The target was the flagellar biosynthesis protein FlgE from Pseudomonadota.

Target sequence: MNINPLASATNLITSAQQKADTAAQTIARLPVQNQEVGSTESFQATDLFKPVLSLKEAELETSAATKIIQAHDKTLGSLLDIKA

Starting minibinder sequence: DEELKRRLRRQIEMNKSMIELTKELIRIYEPAIAEMPPDSPEAINLRAAVRLLREAISIYRRQNRIYREAIRLL

Predicted starting complex, target first:
């Protein structure tokens, strides 16, 4: 068995983790100093649009991976029952 | 597999850390907004940022619920 549906779930989880990590880096760089917090030139709220969208995509990919894991359990059970 | 479960548990802990960091940003931004004229560009910008940061917290929490379900199925 060279193709494993669990590998597809793992790839989705890896993709979701990368998107969450990228979003985390953007959030972690947000200004915390008084002068920068009050300045629209130091950061714009629209800079958070992509990170939040990426987090939503990561959530969807994680949900899809969980469904693949669930279906894999059913498929593995069926494959084990293919005995003659 | 046990390796995939360990990866998911690690991700849960990372998401918890991001939730706390994001809450701390909101704790900084909300008092700053209170010192600003409510219709100023700065206040409008920072209120929008707080709204988006709250959405990020919500997403991190939902991801953790999904990760815990995935662990249960493995």
């Amino acid at each position: 068995m060279n193709i494993n549906p669990l590998a597809s779930a793992t790839n989705l989880i890896t993709s979701a983790q990368q998107k969450a990590d990228t979003a985390a880096q953007t959030i972690a760089r947000l200004p915390v100093q008084n002068q920068e917090v009050g300045s629209t030139e130091s950061f714009q709220a629209t800079d958070l649009f992509k990170p939040v969208l990426s987090l939503k995509e990561a959530e969807l990919e994680t949900s899809a991976a969980t469904k693949i894991i669930q279906a894999h359990d059913k498929t593995l059970g069926s494959l084990l029952d293919i005995k003659a | 597999d046990e390796e995939l479960k360990r990866r998911l548990r690690r991700q849960i802990e990372m998401n918890k850390s991001m939730i706390e960091l994001t809450k701390e940003l909101i704790r900084i931004y909300e008092p700053a907004i209170a010192e600003m004229p409510p219709d100023s560009p700065e206040a409008i910008n920072l209120r929008a940022a707080v709204r988006l940061l709250r959405e990020a917290i919500s997403i991190y929490r939902r991801q953790n619920r999904i990760y815990r379900e995935a662990i249960r199925l493995l």

All structures and outcomes below were predicted by computation, and none was measured experimentally.

## Design 1: Y60L

Binder Tyr60, in helix 2, only grazed target Ala20 and Ala24. Y60L was predicted to improve binding and became the incumbent. Leu60 lightly touched target Leu55, while binder Met18 gained packing against target Ala23 and Leu55. The smaller side chain may have let the binder settle onto this nonpolar patch.

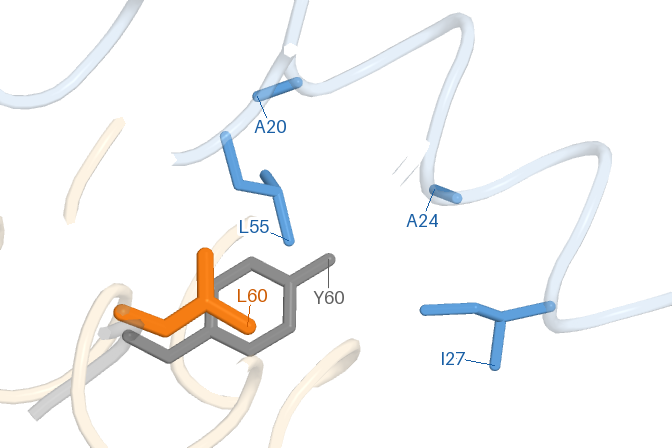
Y60L near target Ala20, Ala24, Ile27 and Leu55, with the old side chain gray, the new one orange and target residues blue. Throughout, dashed lines are the polar contacts of just the one model drawn; a bond that most other predictions lack is treated as absent in the text.

## Design 2: T22I/I66L

Binder Thr22, in helix 1, brushed target Ile27, and binder Ile66, in helix 2, packed against target Thr62 and Ser63. With T22I/I66L, the modelled grip was tighter than the incumbent's, and both substitutions were carried forward. Ile22 packed against target Ile27, although binder Leu25 and Leu53 lost that contact. Leu66 kept the earlier packing and added a backbone hydrogen bond to target Thr66. Either a better nonpolar match at 22 or a better shape at 66 could have been responsible.

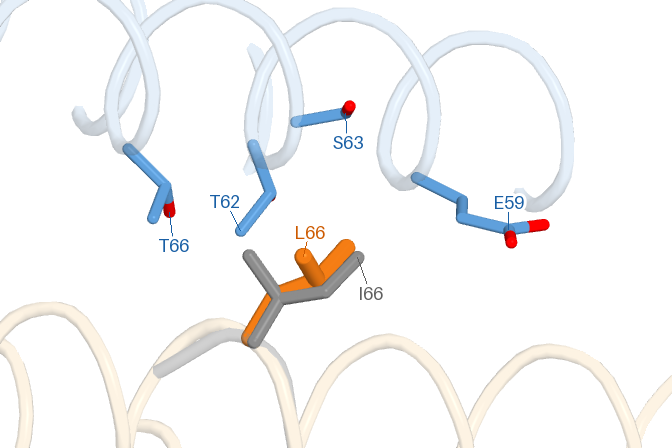
I66L near target Glu59, Thr62, Ser63 and Thr66.

## Design 3: M18E/L60A

Binder Met18, in helix 1, lay against target Ala23, Ala24 and Leu55, the last also grazed by binder Leu60. The predicted affinity of M18E/L60A fell far below the incumbent's. Glu18 kept only the Ala24 packing and approached target Asp21, while Ala60 made no persistent contact. Repulsion between the carboxylates and lost nonpolar cover over Leu55 were both plausible causes.

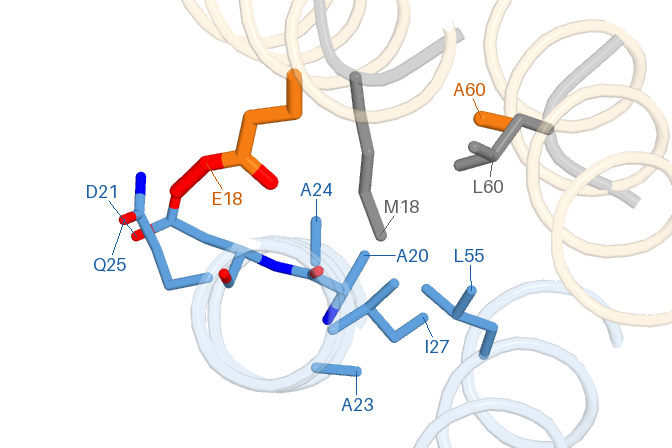
M18E/L60A near target Asp21, Ala23, Ala24 and Leu55.

## Design 4: Y29E/Q63H

Binder Tyr29, in helix 1, packed against target Val37 and Phe43 and hydrogen-bonded to the Pro31 backbone. Binder Gln63, in helix 2, packed against and hydrogen-bonded to target Thr62. Y29E/Q63H was predicted to weaken binding greatly. Glu29 retained only Phe43, whereas His63 kept the Thr62 interactions and added target Ala58 and Glu59. A carboxylate beside a phenyl ring may have been costly, but the substitutions were not separated.

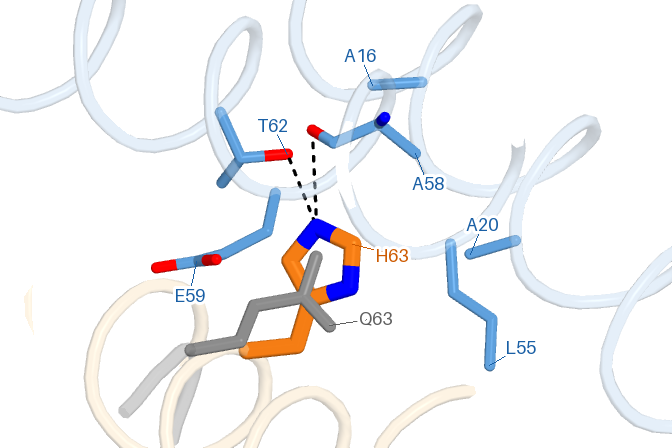
Q63H near target Ala58, Glu59 and Thr62.

## Design 5: R7M

Binder Arg7, in helix 1, hydrogen-bonded to target Thr14 and Gln17. Once R7M was made, the binder was expected to hold about as tightly as the incumbent, which was retained. Met7 packed against target Thr10 and Ile13 instead, suggesting that nonpolar contact could offset the lost hydrogen bonds.

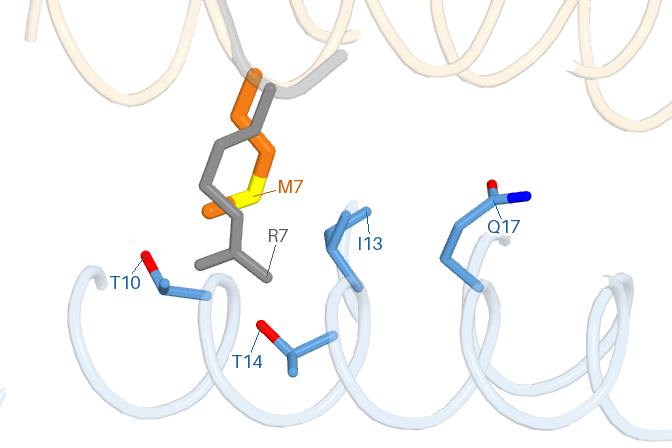
R7M near target Thr10, Ile13, Thr14 and Gln17.

## Design 6: R62F/Q63L

Binder Arg62, in helix 2, formed a salt bridge with target Glu59 while lying near the like-charged Lys56; binder Gln63 hydrogen-bonded to target Thr62. The computed affinity of R62F/Q63L trailed the incumbent's. Both new side chains packed against target Glu59, and Leu63 also against Thr62, but the salt bridge and hydrogen bond were gone. Surrounding a carboxylate with nonpolar groups probably cost more than removing the repulsion saved.

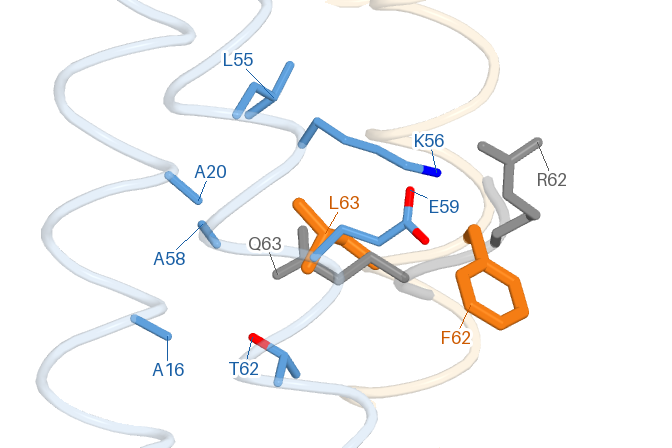
R62F/Q63L near target Lys56, Glu59 and Thr62.

## Design 7: D1F/M14L

Binder Asp1, at the N-terminus, made glancing contact with target Leu6, as did binder Met14, in helix 1, with target Asp21. D1F/M14L was predicted to worsen binding substantially. Phe1 packed against target Leu6, and Leu14 had no stable partner. These modest contact changes did not explain so large a drop.

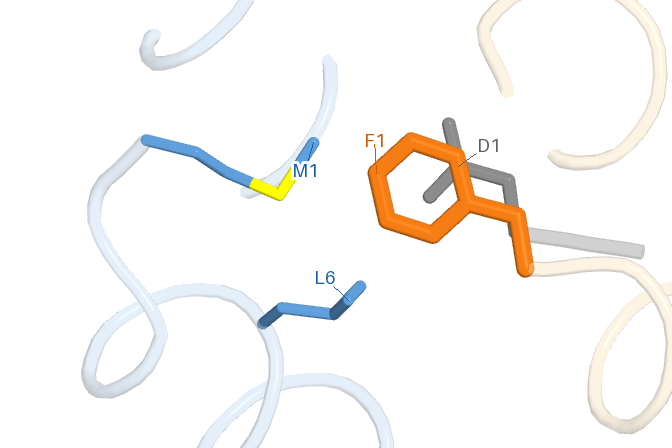
D1F near target Met1 and Leu6.

## Design 8: M18E/L46V

Binder Met18 covered target Ala23, Ala24 and Leu55, and binder Leu46, in helix 2, rested on target Val37 and Phe43. With M18E/L46V, the modelled grip was far looser than the incumbent's. Glu18 again sat near target Asp21, and the shorter Val46 lost steady contact. The repeated decline with a different partner implicated Glu18, although it was never tried alone.

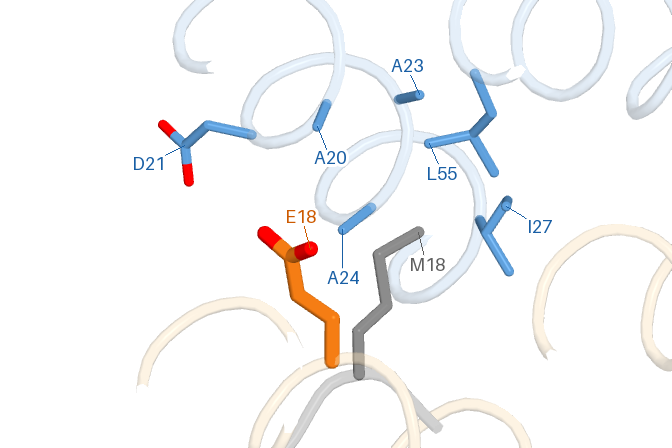
M18E near target Asp21, Ala23, Ala24 and Leu55.

## Design 9: N45F

Binder Asn45, in helix 2, packed against target Thr40 and Gln44 and hydrogen-bonded to the backbone of Phe43 and Ala45. The affinity predicted for N45F lay far below the incumbent's. Phe45 merely brushed target Ala45, and binder Leu25, Ile28 and Tyr29 lost contacts along target Leu30 to Val32. The small amide probably anchored the target loop through backbone hydrogen bonds that a phenyl ring could not make.

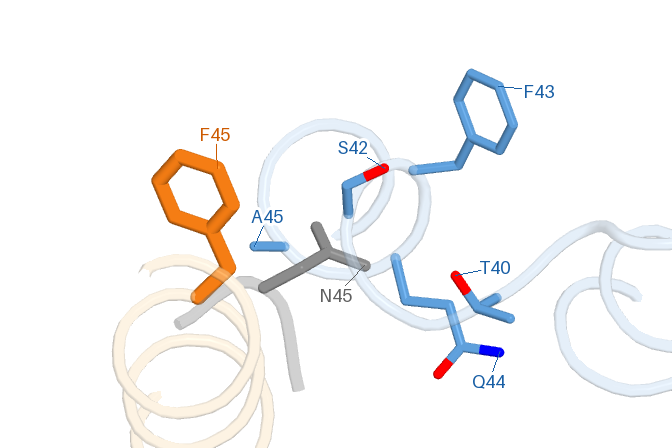
N45F near target Thr40, Phe43, Gln44 and Ala45.

## Design 10: Q63Y/L66I

Binder Gln63 hydrogen-bonded to target Thr62, and binder Leu66 packed against target Thr62 and Ser63, with a backbone hydrogen bond to Thr66. Q63Y/L66I was predicted to impair binding severely. Tyr63 exchanged its hydrogen bond for one to the target Ala16 backbone and packed against Ala20, Ala58, Glu59 and Thr62. Ile66 kept the packing but lacked the Thr66 bond. The ring may have crowded the site, and reverting position 66 may have added to the cost.

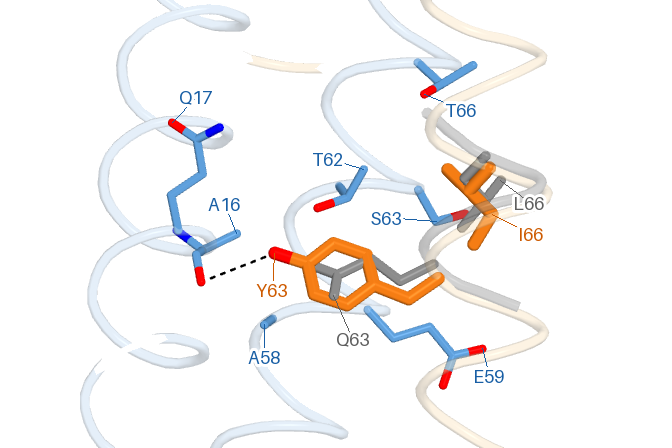
Q63Y/L66I near target Ala16, Glu59, Thr62, Ser63 and Thr66.

## Design 11: E42N/Q63Y

Binder Glu42, in helix 2, lay against target Gly38, and binder Gln63 engaged target Thr62. Once E42N/Q63Y was made, the binder was expected to hold more loosely than the incumbent. Asn42 added hydrogen bonds to the backbone of target Gly38 and Thr40. Tyr63 again bonded to the target Ala16 backbone instead of Thr62. The shared Q63Y was the likelier liability, and the milder decline could have reflected either Asn42 or the retained Leu66.

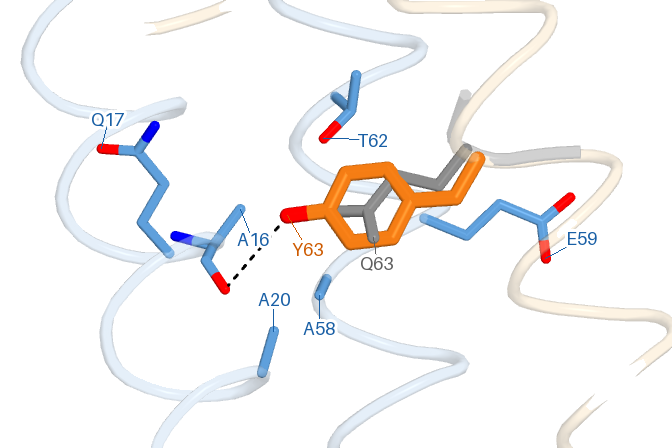
Q63Y near target Ala16, Ala58 and Thr62.

## Design 12: R7Q/E69A

Binder Arg7 hydrogen-bonded to target Thr14 and Gln17, and binder Glu69, in helix 2, packed against target Thr66. The computed affinity of R7Q/E69A roughly equalled that of the incumbent, which stayed in place. Gln7 kept the Thr14 bond and packed against target Ile13, while Ala69 only skimmed Thr66. Unless their effects cancelled, neither original charge appeared essential.

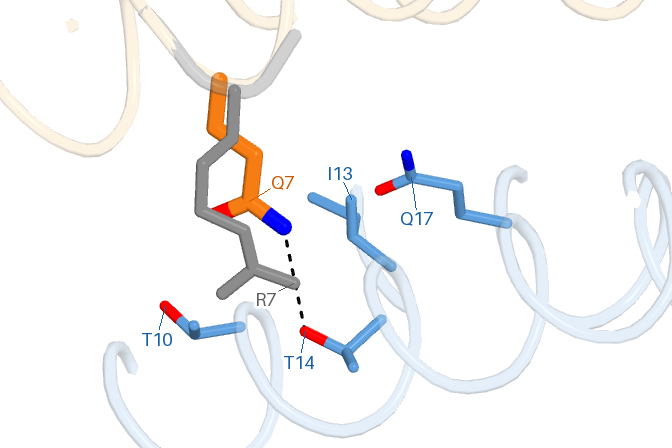
R7Q near target Ile13, Thr14 and Gln17.

## Design 13: N45Y/Q63V

Binder Asn45 hydrogen-bonded to the backbone of target Phe43 and Ala45, and binder Gln63 to target Thr62. N45Y/Q63V was predicted to weaken binding greatly. Tyr45 only grazed target Ala45, and Val63 left Thr62 to pack against Glu59. The resemblance to N45F suggested that an aromatic ring at 45 could suffice for the decline, leaving the share of Val63 unknown.

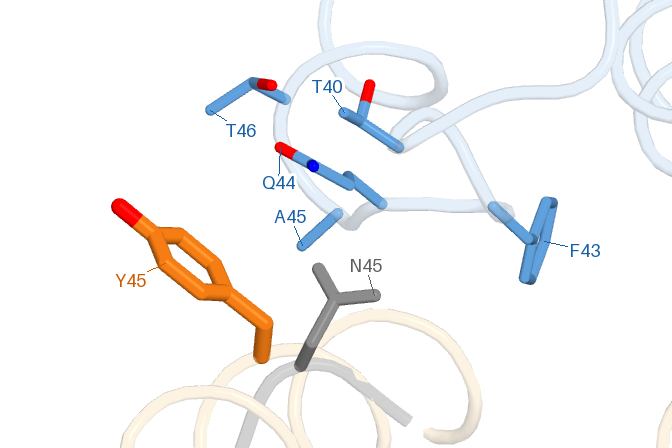
N45Y near target Thr40, Phe43, Gln44 and Ala45.

## Design 14: R7Y/L73Q

Binder Arg7 bonded to target Thr14 and Gln17, and binder Leu73, late in helix 2, packed against target Ile69 and Gln70. With R7Y/L73Q, the modelled grip was much looser than the incumbent's. Tyr7 packed against target Ile13. Gln73 hydrogen-bonded to the target Gln70 backbone but lost Ile69. Because position 7 had tolerated methionine and glutamine, the lost nonpolar contact at 73 was the likelier cause, although tyrosine's bulk could not be excluded.

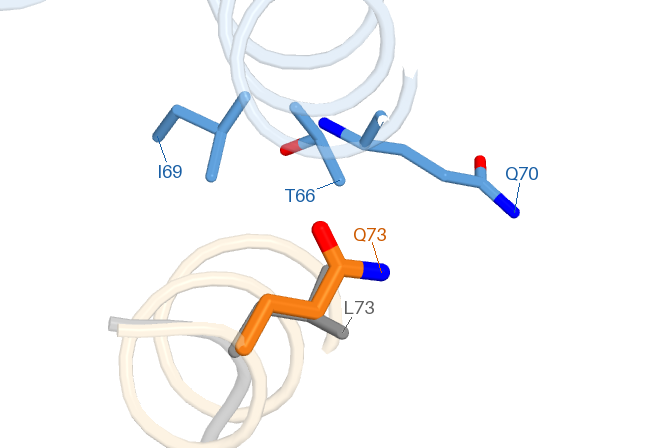
L73Q near target Thr66, Ile69 and Gln70.

## Design 15: I28K/A49S

Binder Ile28, in helix 1, packed against target Val32, and binder Ala49, in helix 2, against target Phe43 and Ala45. The predicted affinity of I28K/A49S trailed the incumbent's by a wide margin. Lys28 had no lasting contact, Ser49 touched its surroundings only lightly, and binder Leu46 lost target Phe43. Both substitutions brought polar groups to nonpolar contacts, so either could have loosened this region.

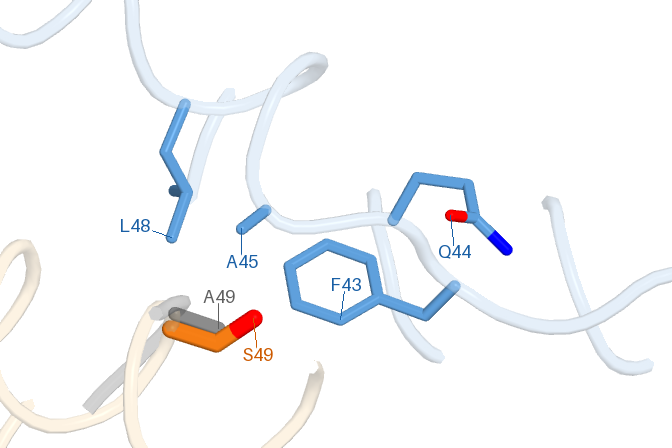
A49S near target Phe43, Gln44, Ala45 and Leu48.

## Design 16: Q11Y/Y29H

Binder Gln11, in helix 1, packed against target Gln17. Binder Tyr29 contacted target Val37 and Phe43 and hydrogen-bonded to the Pro31 backbone. Q11Y/Y29H was predicted to improve binding and became the incumbent. Tyr11 spanned target Ile13 and Gln17, and binder Asn15 gained a hydrogen bond to Gln17. His29 kept only Phe43. Broader packing by Tyr11 may have driven the gain, but it was not isolated. Contacts with target Leu30, Val32 and the Pro31 backbone disappeared here too, so their loss alone was unlikely to explain the earlier declines.

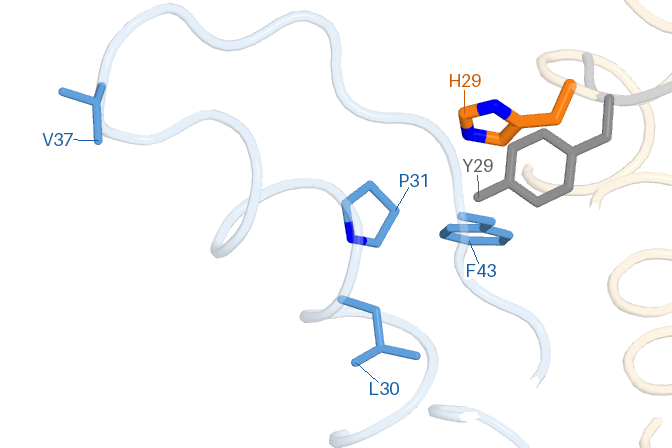
Y29H near target Pro31, Val37 and Phe43.

## Final design and target preferences

The best design, Q11Y/T22I/Y29H/Y60L/I66L, was predicted to bind far better than the starting sequence, with a confidently modelled interface.

Final sequence: DEELKRRLRRYIEMNKSMIELIKELIRIHEPAIAEMPPDSPEAINLRAAVRLLREAISILRRQNRLYREAIRLL

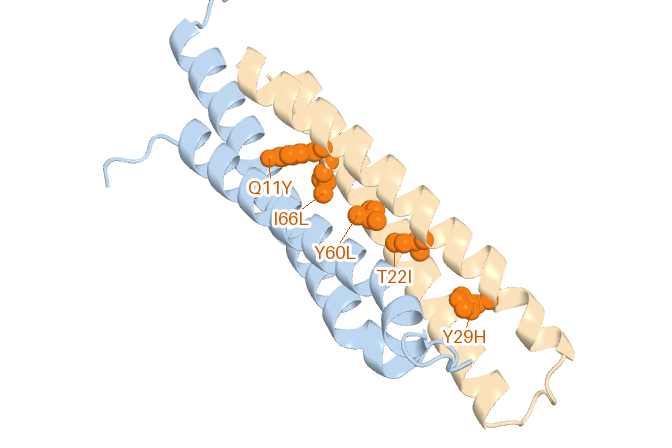
The whole final complex, with the target pale blue, the binder pale orange and side chains differing from the start as orange spheres.

The predictions favored a largely nonpolar interface with selected polar anchors. Among single substitutions, the clearest preferences were binder leucine over tyrosine at 60, beside target Leu55, and asparagine over phenylalanine at 45, against the backbone of target Phe43 and Ala45. Binder position 7 accepted arginine or methionine.

Paired substitutions gave less certain support for nonpolar side chains at binder 18 near target Ala24, at 46 and 49 near target Phe43, and at 73 on target Ile69. They also favored binder Arg62 opposite target Glu59, and Gln63 and Leu66 at target Thr62. Aromatic rings at binder 11 and 29 were compatible with improved predicted binding, as was Ile22, although its contact with target Ile27 did not persist. Binder Leu21, Leu25, Leu52, Leu53 and Ile59 supplied further packing but were never varied.

The predictions disfavored aromatic rings at binder 45 and, more tentatively, a carboxylate at 18 near target Asp21, polar groups at the nonpolar contacts, and replacement of binder Gln63, which accompanied weaker predicted binding every time, even when it added contacts.